How does a small helical protein grip a surface that is part oil and part charge? This site on a bacterial MepB family protein poses that problem. Its strands carry aromatic and other nonpolar side chains, while the surrounding loops are crowded with lysines, arginines and glutamates. Any polar group a binder covers here needs a partner to replace the water it loses.

The target: MTEEIVCNVLGEVKQQVYDKCGFVLLNPIEEKESTDYAACRFQLNNLNIVFRSAKTTPTKIGQFVTIWKRIENGPIQPFDFSDNVDLFVINTKSENHFGQFVFPKSVLLEQGVLTSELKEGKRAIRVYPPWDVTISKQAQKTQNWQRNYFLEIPFDGLTDLDRVSKLYFQKP

The starting binder: NMSPAERAARLAFLQALAARILPLIERRMRRLANGEADDEEENKEIYEQMKALLDQGGPAVYNAFTNSQLNQLFEVMDELEPDQ

In silico complex, binder last:
Amino acid sequence: MTEEIVCNVLGEVKQQVYDKCGFVLLNPIEEKESTDYAACRFQLNNLNIVFRSAKTTPTKIGQFVTIWKRIENGPIQPFDFSDNVDLFVINTKSENHFGQFVFPKSVLLEQGVLTSELKEGKRAIRVYPPWDVTISKQAQKTQNWQRNYFLEIPFDGLTDLDRVSKLYFQKP
Amino acid sequence: NMSPAERAARLAFLQALAARILPLIERRMRRLANGEADDEEENKEIYEQMKALLDQGGPAVYNAFTNSQLNQLFEVMDELEPDQ
């Protein structure tokens, strides 16, 4: 019932991943005016999740996603390491593939995505699922570290549950 | 809703976008529609100008637009951003 208020991508992930692992999804909240990227937040087994869906773009390899917060009616800003978020889940889809990156906040802090004491984070990132063939050295470098956090979600429903547990039980 | 400073920042941003950035984007779109290859130096120049406008506006600009409007802006900037 609460899933009908949130985006279709979350419903699909719940069915294909969370339900199969017995994970308990609570308090899903759709973020206003961010449906382009399926922006929502929820709790999963006491973990606080920021959930997005990236998009392909016409001229670049990989997929683009905005990843910011807006507190009340204030300015958008990057997420901060101090935010009450454990994992950032970034879904990716193509005609033949579906999957997601499950990023602990410590990884996004290390990579400069989250605001730290020393540097402001980023309001948008590009992700490179394994099926994208990256060409530039920088894109290849980014794809290489991102691959460690990737979960394939096969259309046949045979999701690798050991991989799911490895990714979702990472330290934040 | 918006403060006088936020309205001024929004107006200045929109004026600069229309006067300086949009004509460059339109020229690029015509090149691509004609089958011409992307020009990385042109893209970088437009990207850096857009980034500078956002930096000049700061929080006031980020507060003056909806998430949907800012999504569109960042999508354009991403397309122009040099590959890493």

All structures and binding outcomes here come from computational prediction, and none has been measured.

The binder meets the target mainly through its third and fourth helices and its tail. Each round mutates the baseline, meaning the best design so far.

In round one, Arg28→Ile, Pro59→Phe and Gln84→Ser render the binder neither more nor less potent in the prediction. Position 28, in the first helix, makes no steady contact either way. Phe59, in the third, reaches beyond the target's Pro75 to Gln77 and Glu120, while Ser84, ending the tail, trades the target's Ser136 and Gln138 for a hydrogen bond to Lys60. The new contacts bring no net gain, and the baseline stays.

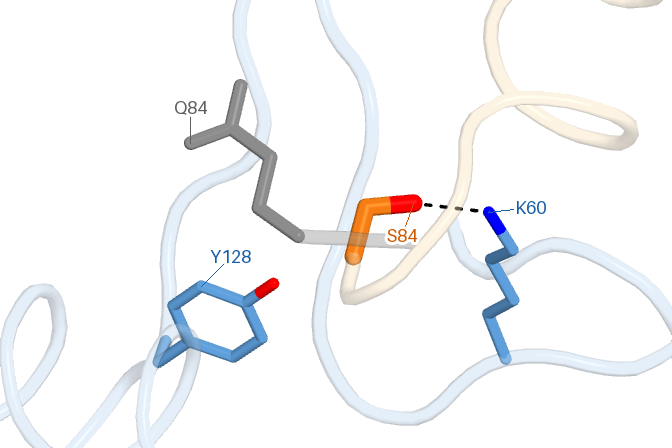
Gln84→Ser near the target's Lys60 and Tyr128, with the old binder overlaid on the new pose; in close-ups, old side chains are gray, new ones orange and target residues blue. Dashes in these pictures mark polar contacts in a single prediction; some don't hold up in repeat predictions, and the text doesn't count them.

In round two, the complex bearing Thr66→Ser, Glu75→Asp and Glu79→Ile is predicted to be far looser. The binder's loop residue 66 loses its packing on the target's Glu33. In the fourth helix, the shorter Asp75 keeps its bonds to the target's Tyr37 and Lys55 but stops packing on Tyr37 and Phe64, and Ile79 only grazes Thr59 and Lys60. Lost packing may be the common cost. The baseline stands.

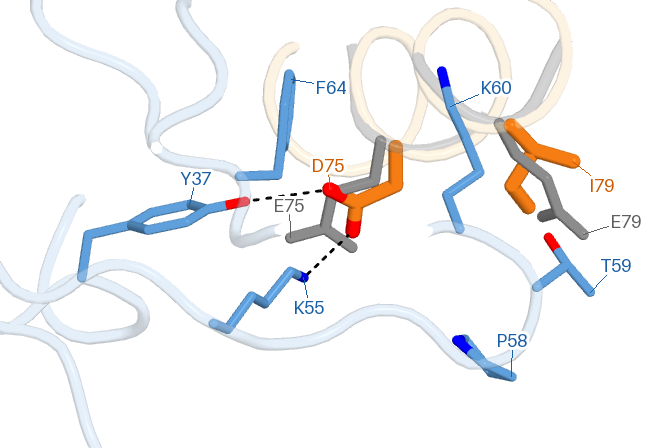
Glu75→Asp and Glu79→Ile, with the target's Tyr37, Lys55, Thr59, Lys60 and Phe64.

With round three's Asn67→Gly and Gln84→Asp in place, the binder's hold is expected to tighten. Asn67, at the start of the fourth helix, bonded to the target's Lys32, Ser34 and Arg70; glycine makes just a backbone hydrogen bond to Glu33. Yet the binder's Asn71 gains hydrogen bonds to the target's Ser34 and Trp68, so removing a side chain may let the helix seat better. Asp84 bonds to the backbone of the target's Gln138. Both mutations enter the baseline, their shares of the credit unknown.

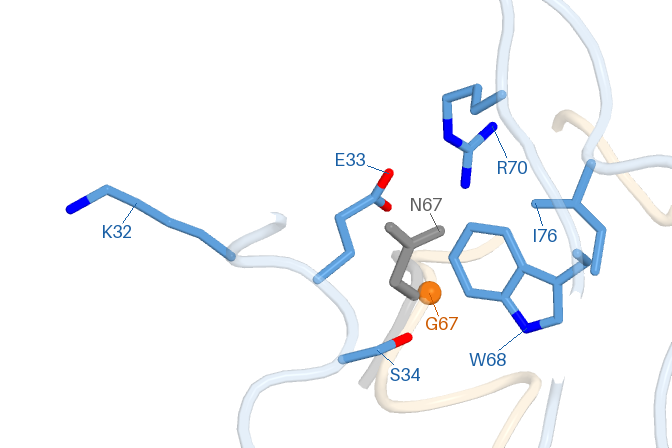
Asn67→Gly, with the target's Lys32, Glu33, Ser34 and Arg70.

Round four's Tyr62→Gln, Ser68→His and Glu75→Thr lower the predicted potency. Tyr62, in the third helix, lay against the target's Pro75, Ile76 and Arg123; glutamine touches only Ile76. Thr75 still bonds to the target's Tyr37 but loses the Lys55 salt bridge and the Phe64 packing. His68, in the fourth helix, gains bonds to the backbone of the target's Lys32 and Glu33, apparently too little to compensate. The baseline stays.

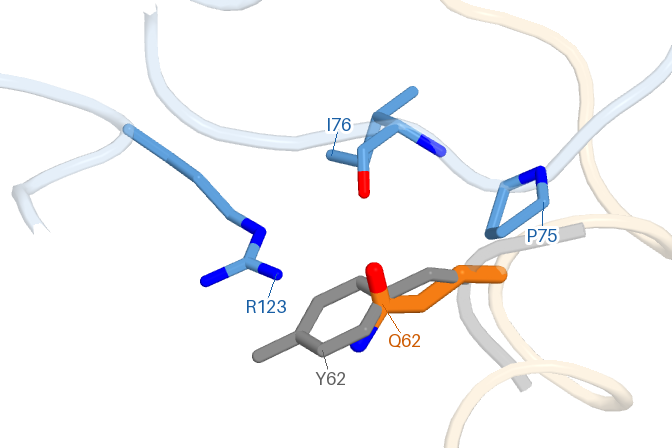
Tyr62→Gln, with the target's Pro75, Ile76 and Arg123.

In round five, the complex with Leu70→Arg and Glu75→Ser is modelled as much looser, and both are dropped. The binder's new arginine, in the fourth helix, still packs on the target's Ile76 and pairs with Glu33, but it sits near the target's own Arg70, which could repel it. Ser75 keeps the contact with the target's Phe64 and loses the bonds to Tyr37 and Lys55.

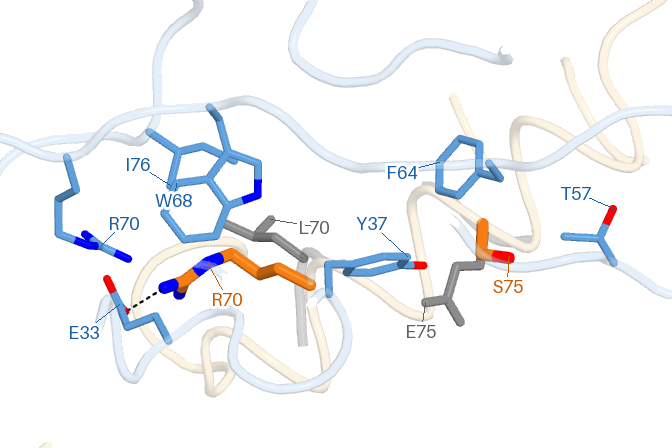
Glu75→Ser and Leu70→Arg, with the target's Glu33, Tyr37, Phe64, Arg70 and Ile76.

Given Asn63→Glu and Glu75→Tyr in round six, the predicted hold loosens. Glu63, in the third helix, still packs on the target's Gly74 and Pro75 but loses asparagine's bond to the Asn73 backbone. Tyr75 rests on the target's Thr57 and Phe64 without bonding to Tyr37 or Lys55, suggesting that packing alone cannot replace glutamate. Neither is kept.

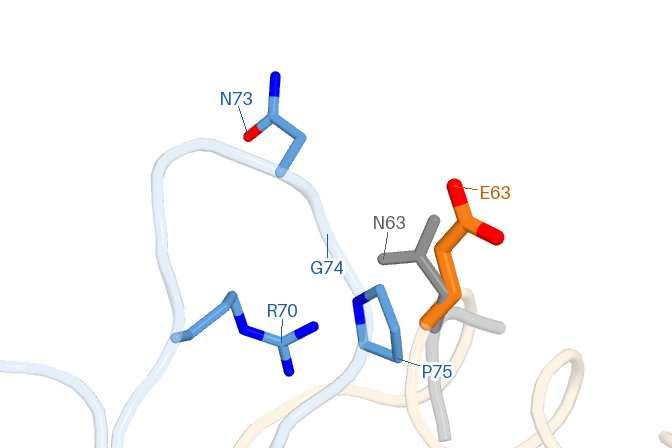
Asn63→Glu, with the target's Arg70, Asn73, Gly74 and Pro75.

Round seven's Gly67→Met, Asp78→Glu and Glu81→Asp make the binder far less potent in the model. Methionine packs on the target's Glu33 and Trp68, but glycine's backbone bond is gone. Glu78, late in the fourth helix, keeps the salt bridge to the target's Arg126 and adds one to Lys60, while the tail's Asp81 lets go of Lys60. The third helix also loses contacts, so the larger side chains may be shifting the binder. The baseline stands.

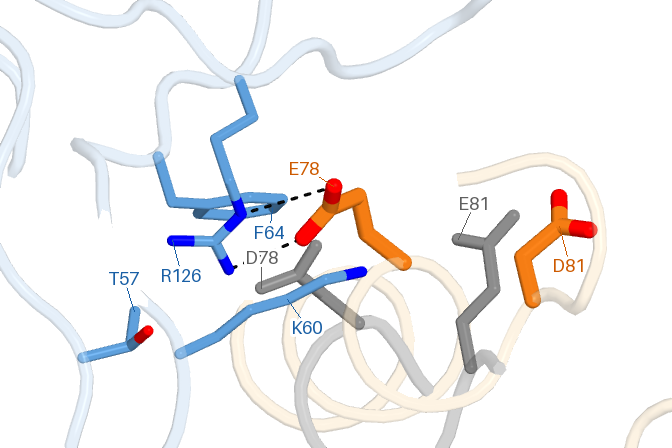
Asp78→Glu and Glu81→Asp, with the target's Lys60, Phe64 and Arg126.

In round eight, the complex carrying Pro59→Asn, Ser68→Asn and Glu79→Gln is predicted to be about as tight as the baseline, which stays. Asn59 packs on the target's Pro75 as proline did, Asn68 adds a backbone bond to Glu33, and Gln79 swaps a glancing touch on Thr59 and Lys60 for packing on Pro58. These positions seem to tolerate polar amides.

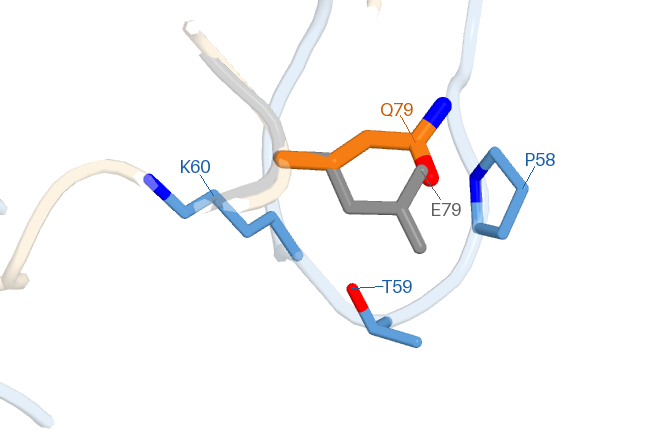
Glu79→Gln, with the target's Pro58, Thr59 and Lys60.

With round nine's Glu81→Asp and Asp84→Asn, the hold is expected to stay much the same, as does the baseline. This time Asp81 keeps the backbone bond to the target's Lys60, making it a less likely culprit in round seven. Asn84 moves from the target's Gln138 to Lys60 and Arg126, and the binder's Asp83 loses its Lys60 salt bridge. The tail appears to have several comparable resting places.

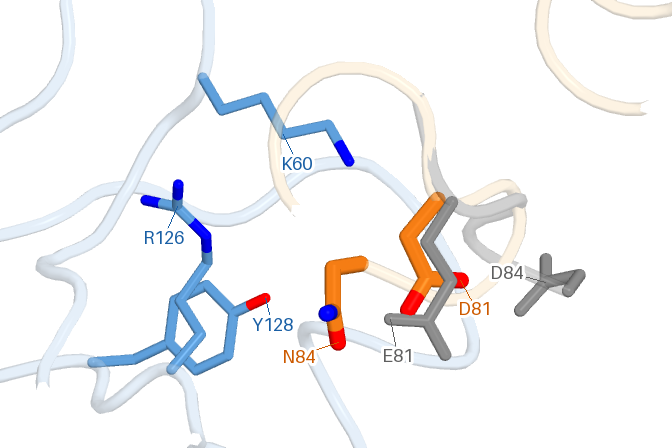
Asp84→Asn and Glu81→Asp near the target's Lys60 and Arg126, with the old binder overlaid on the new pose.

Round ten's Asn71→Gln and Asp83→Arg leave predicted potency roughly unchanged. Gln71, midway along the fourth helix, exchanges hydrogen bonds to the target's Ser34, Thr66 and Trp68 for one to Asp36, while still packing on Tyr37 and Trp68. Arg83 gives up the salt bridge to the target's Lys60. The contacts do not explain why these losses cost so little. Neither mutation is carried forward.

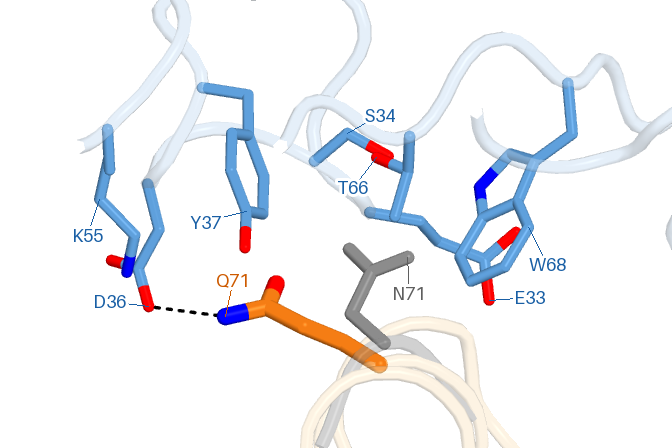
Asn71→Gln, with the target's Ser34, Asp36, Tyr37, Thr66 and Trp68.

In round eleven, the complex bearing Asp83→Tyr and Asp84→Phe is computed to be looser. The aspartates held the target's Lys60 and the Gln138 backbone, whereas neither ring finds a steady contact. Since each aspartate has been replaced before without clear cost, the trouble may be aromatic bulk, or losing both charges at once. The baseline stays.

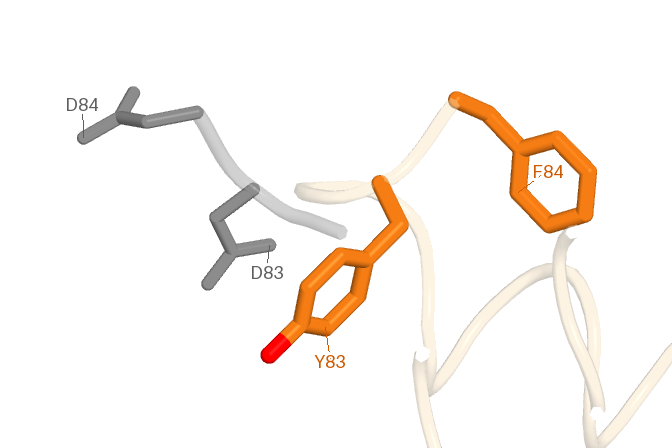
Asp83→Tyr and Asp84→Phe, with the old binder overlaid on the new pose and no target residue near enough to draw.

Once round twelve's Leu70→Val and Asn71→Tyr are present, the predicted hold loosens sharply. Valine still packs on the target's Ile76, but Tyr71 loses all of asparagine's hydrogen bonds and touches only Tyr37. The binder's Phe74 loses packing too. A space that accepts either amide may be too cramped for a ring, though valine could share the blame. Both are dropped.

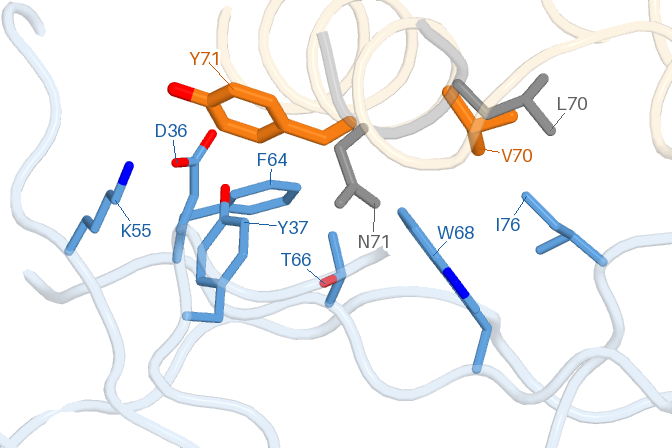
Asn71→Tyr and Leu70→Val, with the target's Tyr37, Thr66, Trp68 and Ile76.

Round thirteen's Gly67→Arg and Asp78→Glu render the binder far less potent in the prediction, and the baseline stands. The model cannot place this binder reliably, so no new contacts can be read. As in round seven, a long side chain at 67 comes with Glu78, and either could be responsible.

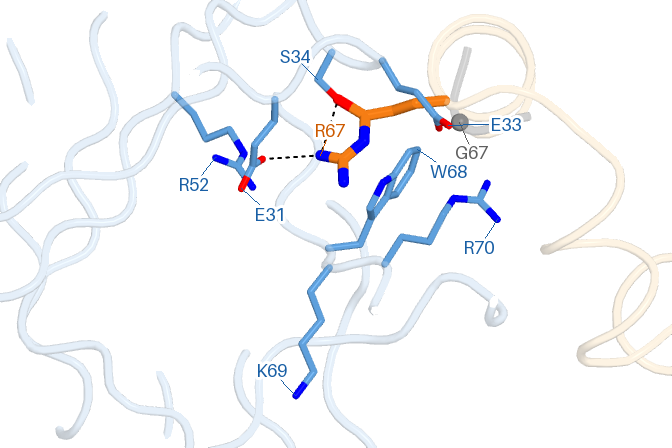
Gly67→Arg, with the target's Glu33, Ser34, Trp68 and Arg70.

In round fourteen, the complex with Tyr62→Ile and Phe74→Ile is predicted to be looser. Ile62 makes no steady contact where tyrosine reached the target's Pro75, Ile76 and Arg123. Phe74, in the fourth helix, spanned the target's Phe64, Thr66, Trp68, Ile76 and Arg123; isoleucine reaches only Phe64. Branching close to the backbone may suit neither spot. The baseline stays.

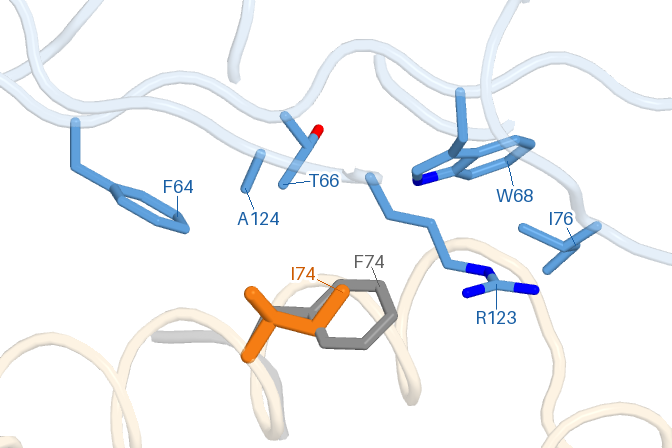
Phe74→Ile, with the target's Phe64, Thr66, Trp68, Ile76 and Arg123.

With round fifteen's Phe74→Trp and Glu81→Trp, the hold is expected to weaken greatly. Trp74 retains the target's Trp68, Ile76 and Arg123 but loses Phe64 and Thr66, perhaps because it is too large to settle against the strand. Trp81 merely brushes the target's Lys60, without the former backbone bond. Neither is kept.

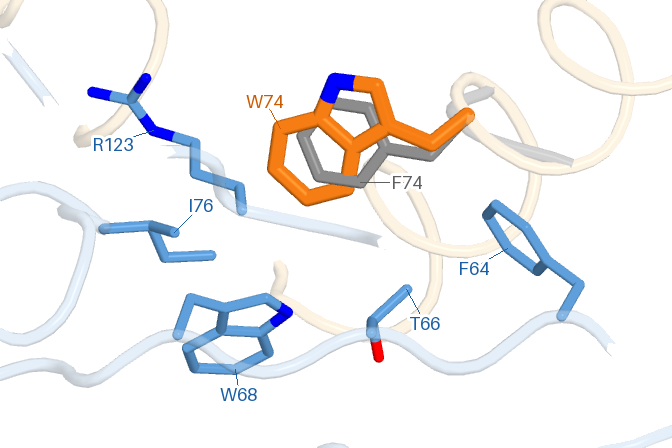
Phe74→Trp, with the target's Phe64, Thr66, Trp68, Ile76 and Arg123.

Round sixteen's Arg28→Trp, Leu32→Val and Phe74→Leu raise the predicted potency. Positions 28 and 32 in the first helix had no steady contact, and both now pack on the target's Pro58, whose ring suits nonpolar partners. Leu74 sits on the target's Thr66, Arg123 and Ala124, while the binder's Leu70 regains the target's Trp68. The gain could come from the new patch, leucine's fit, or both. All three join the baseline.

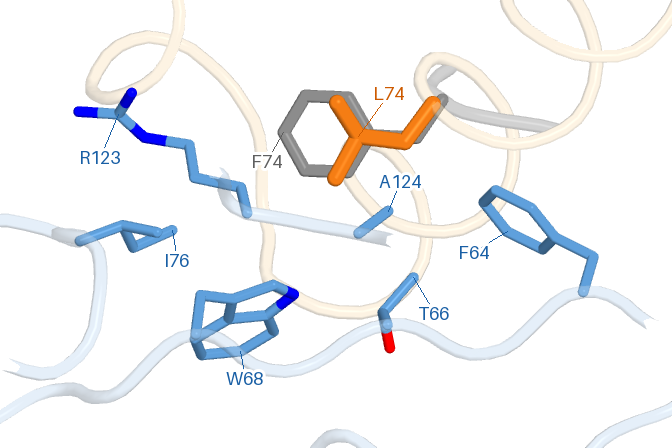
Phe74→Leu, with the target's Thr66, Arg123 and Ala124 among the residues drawn.

This is the best design overall, combining Arg28→Trp, Leu32→Val, Asn67→Gly, Phe74→Leu and Gln84→Asp. It has a confidently modelled interface and is predicted to bind more tightly than the start.

Its sequence: NMSPAERAARLAFLQALAARILPLIERWMRRVANGEADDEEENKEIYEQMKALLDQGGPAVYNAFTGSQLNQLLEVMDELEPDD

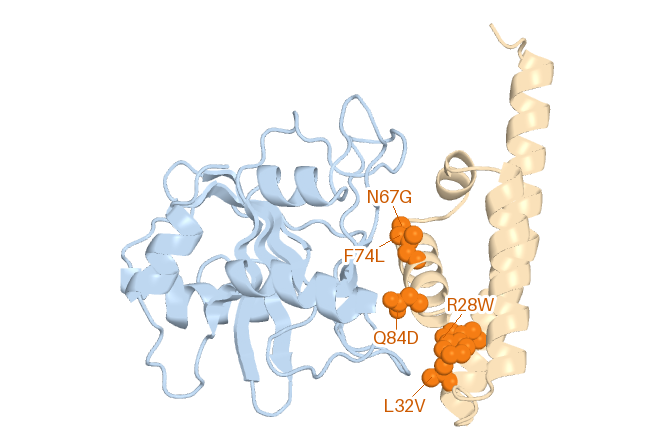
The whole final complex, with the target pale blue, the binder pale orange and side chains changed from the start as orange spheres.

So what does this target want? Mutations always came in groups, so preferences at single positions are inferences. The predictions favor an interface carried by the binder's fourth helix: glycine at 67 beside the target's Glu33, leucine at 70 on Trp68 and Ile76, an amide at 71 among Ser34, Tyr37, Thr66 and Trp68, and leucine or phenylalanine at 74 against Thr66 and Arg123. Further along, they favor glutamate at 75 for the target's Tyr37 and Phe64, and aspartate at 78 for Arg126.

Around that core, they favor Tyr62 on the target's Arg123, Asn63 on Pro75, nonpolar residues at 28 and 32 on Pro58, and a polar tail near Lys60 and Gln138. They argue against long side chains at 67, arginine at 70, tyrosine at 71, isoleucine or tryptophan at 74, replacing Tyr62 or Glu75, lengthening Asp78, and putting aromatic rings in the tail.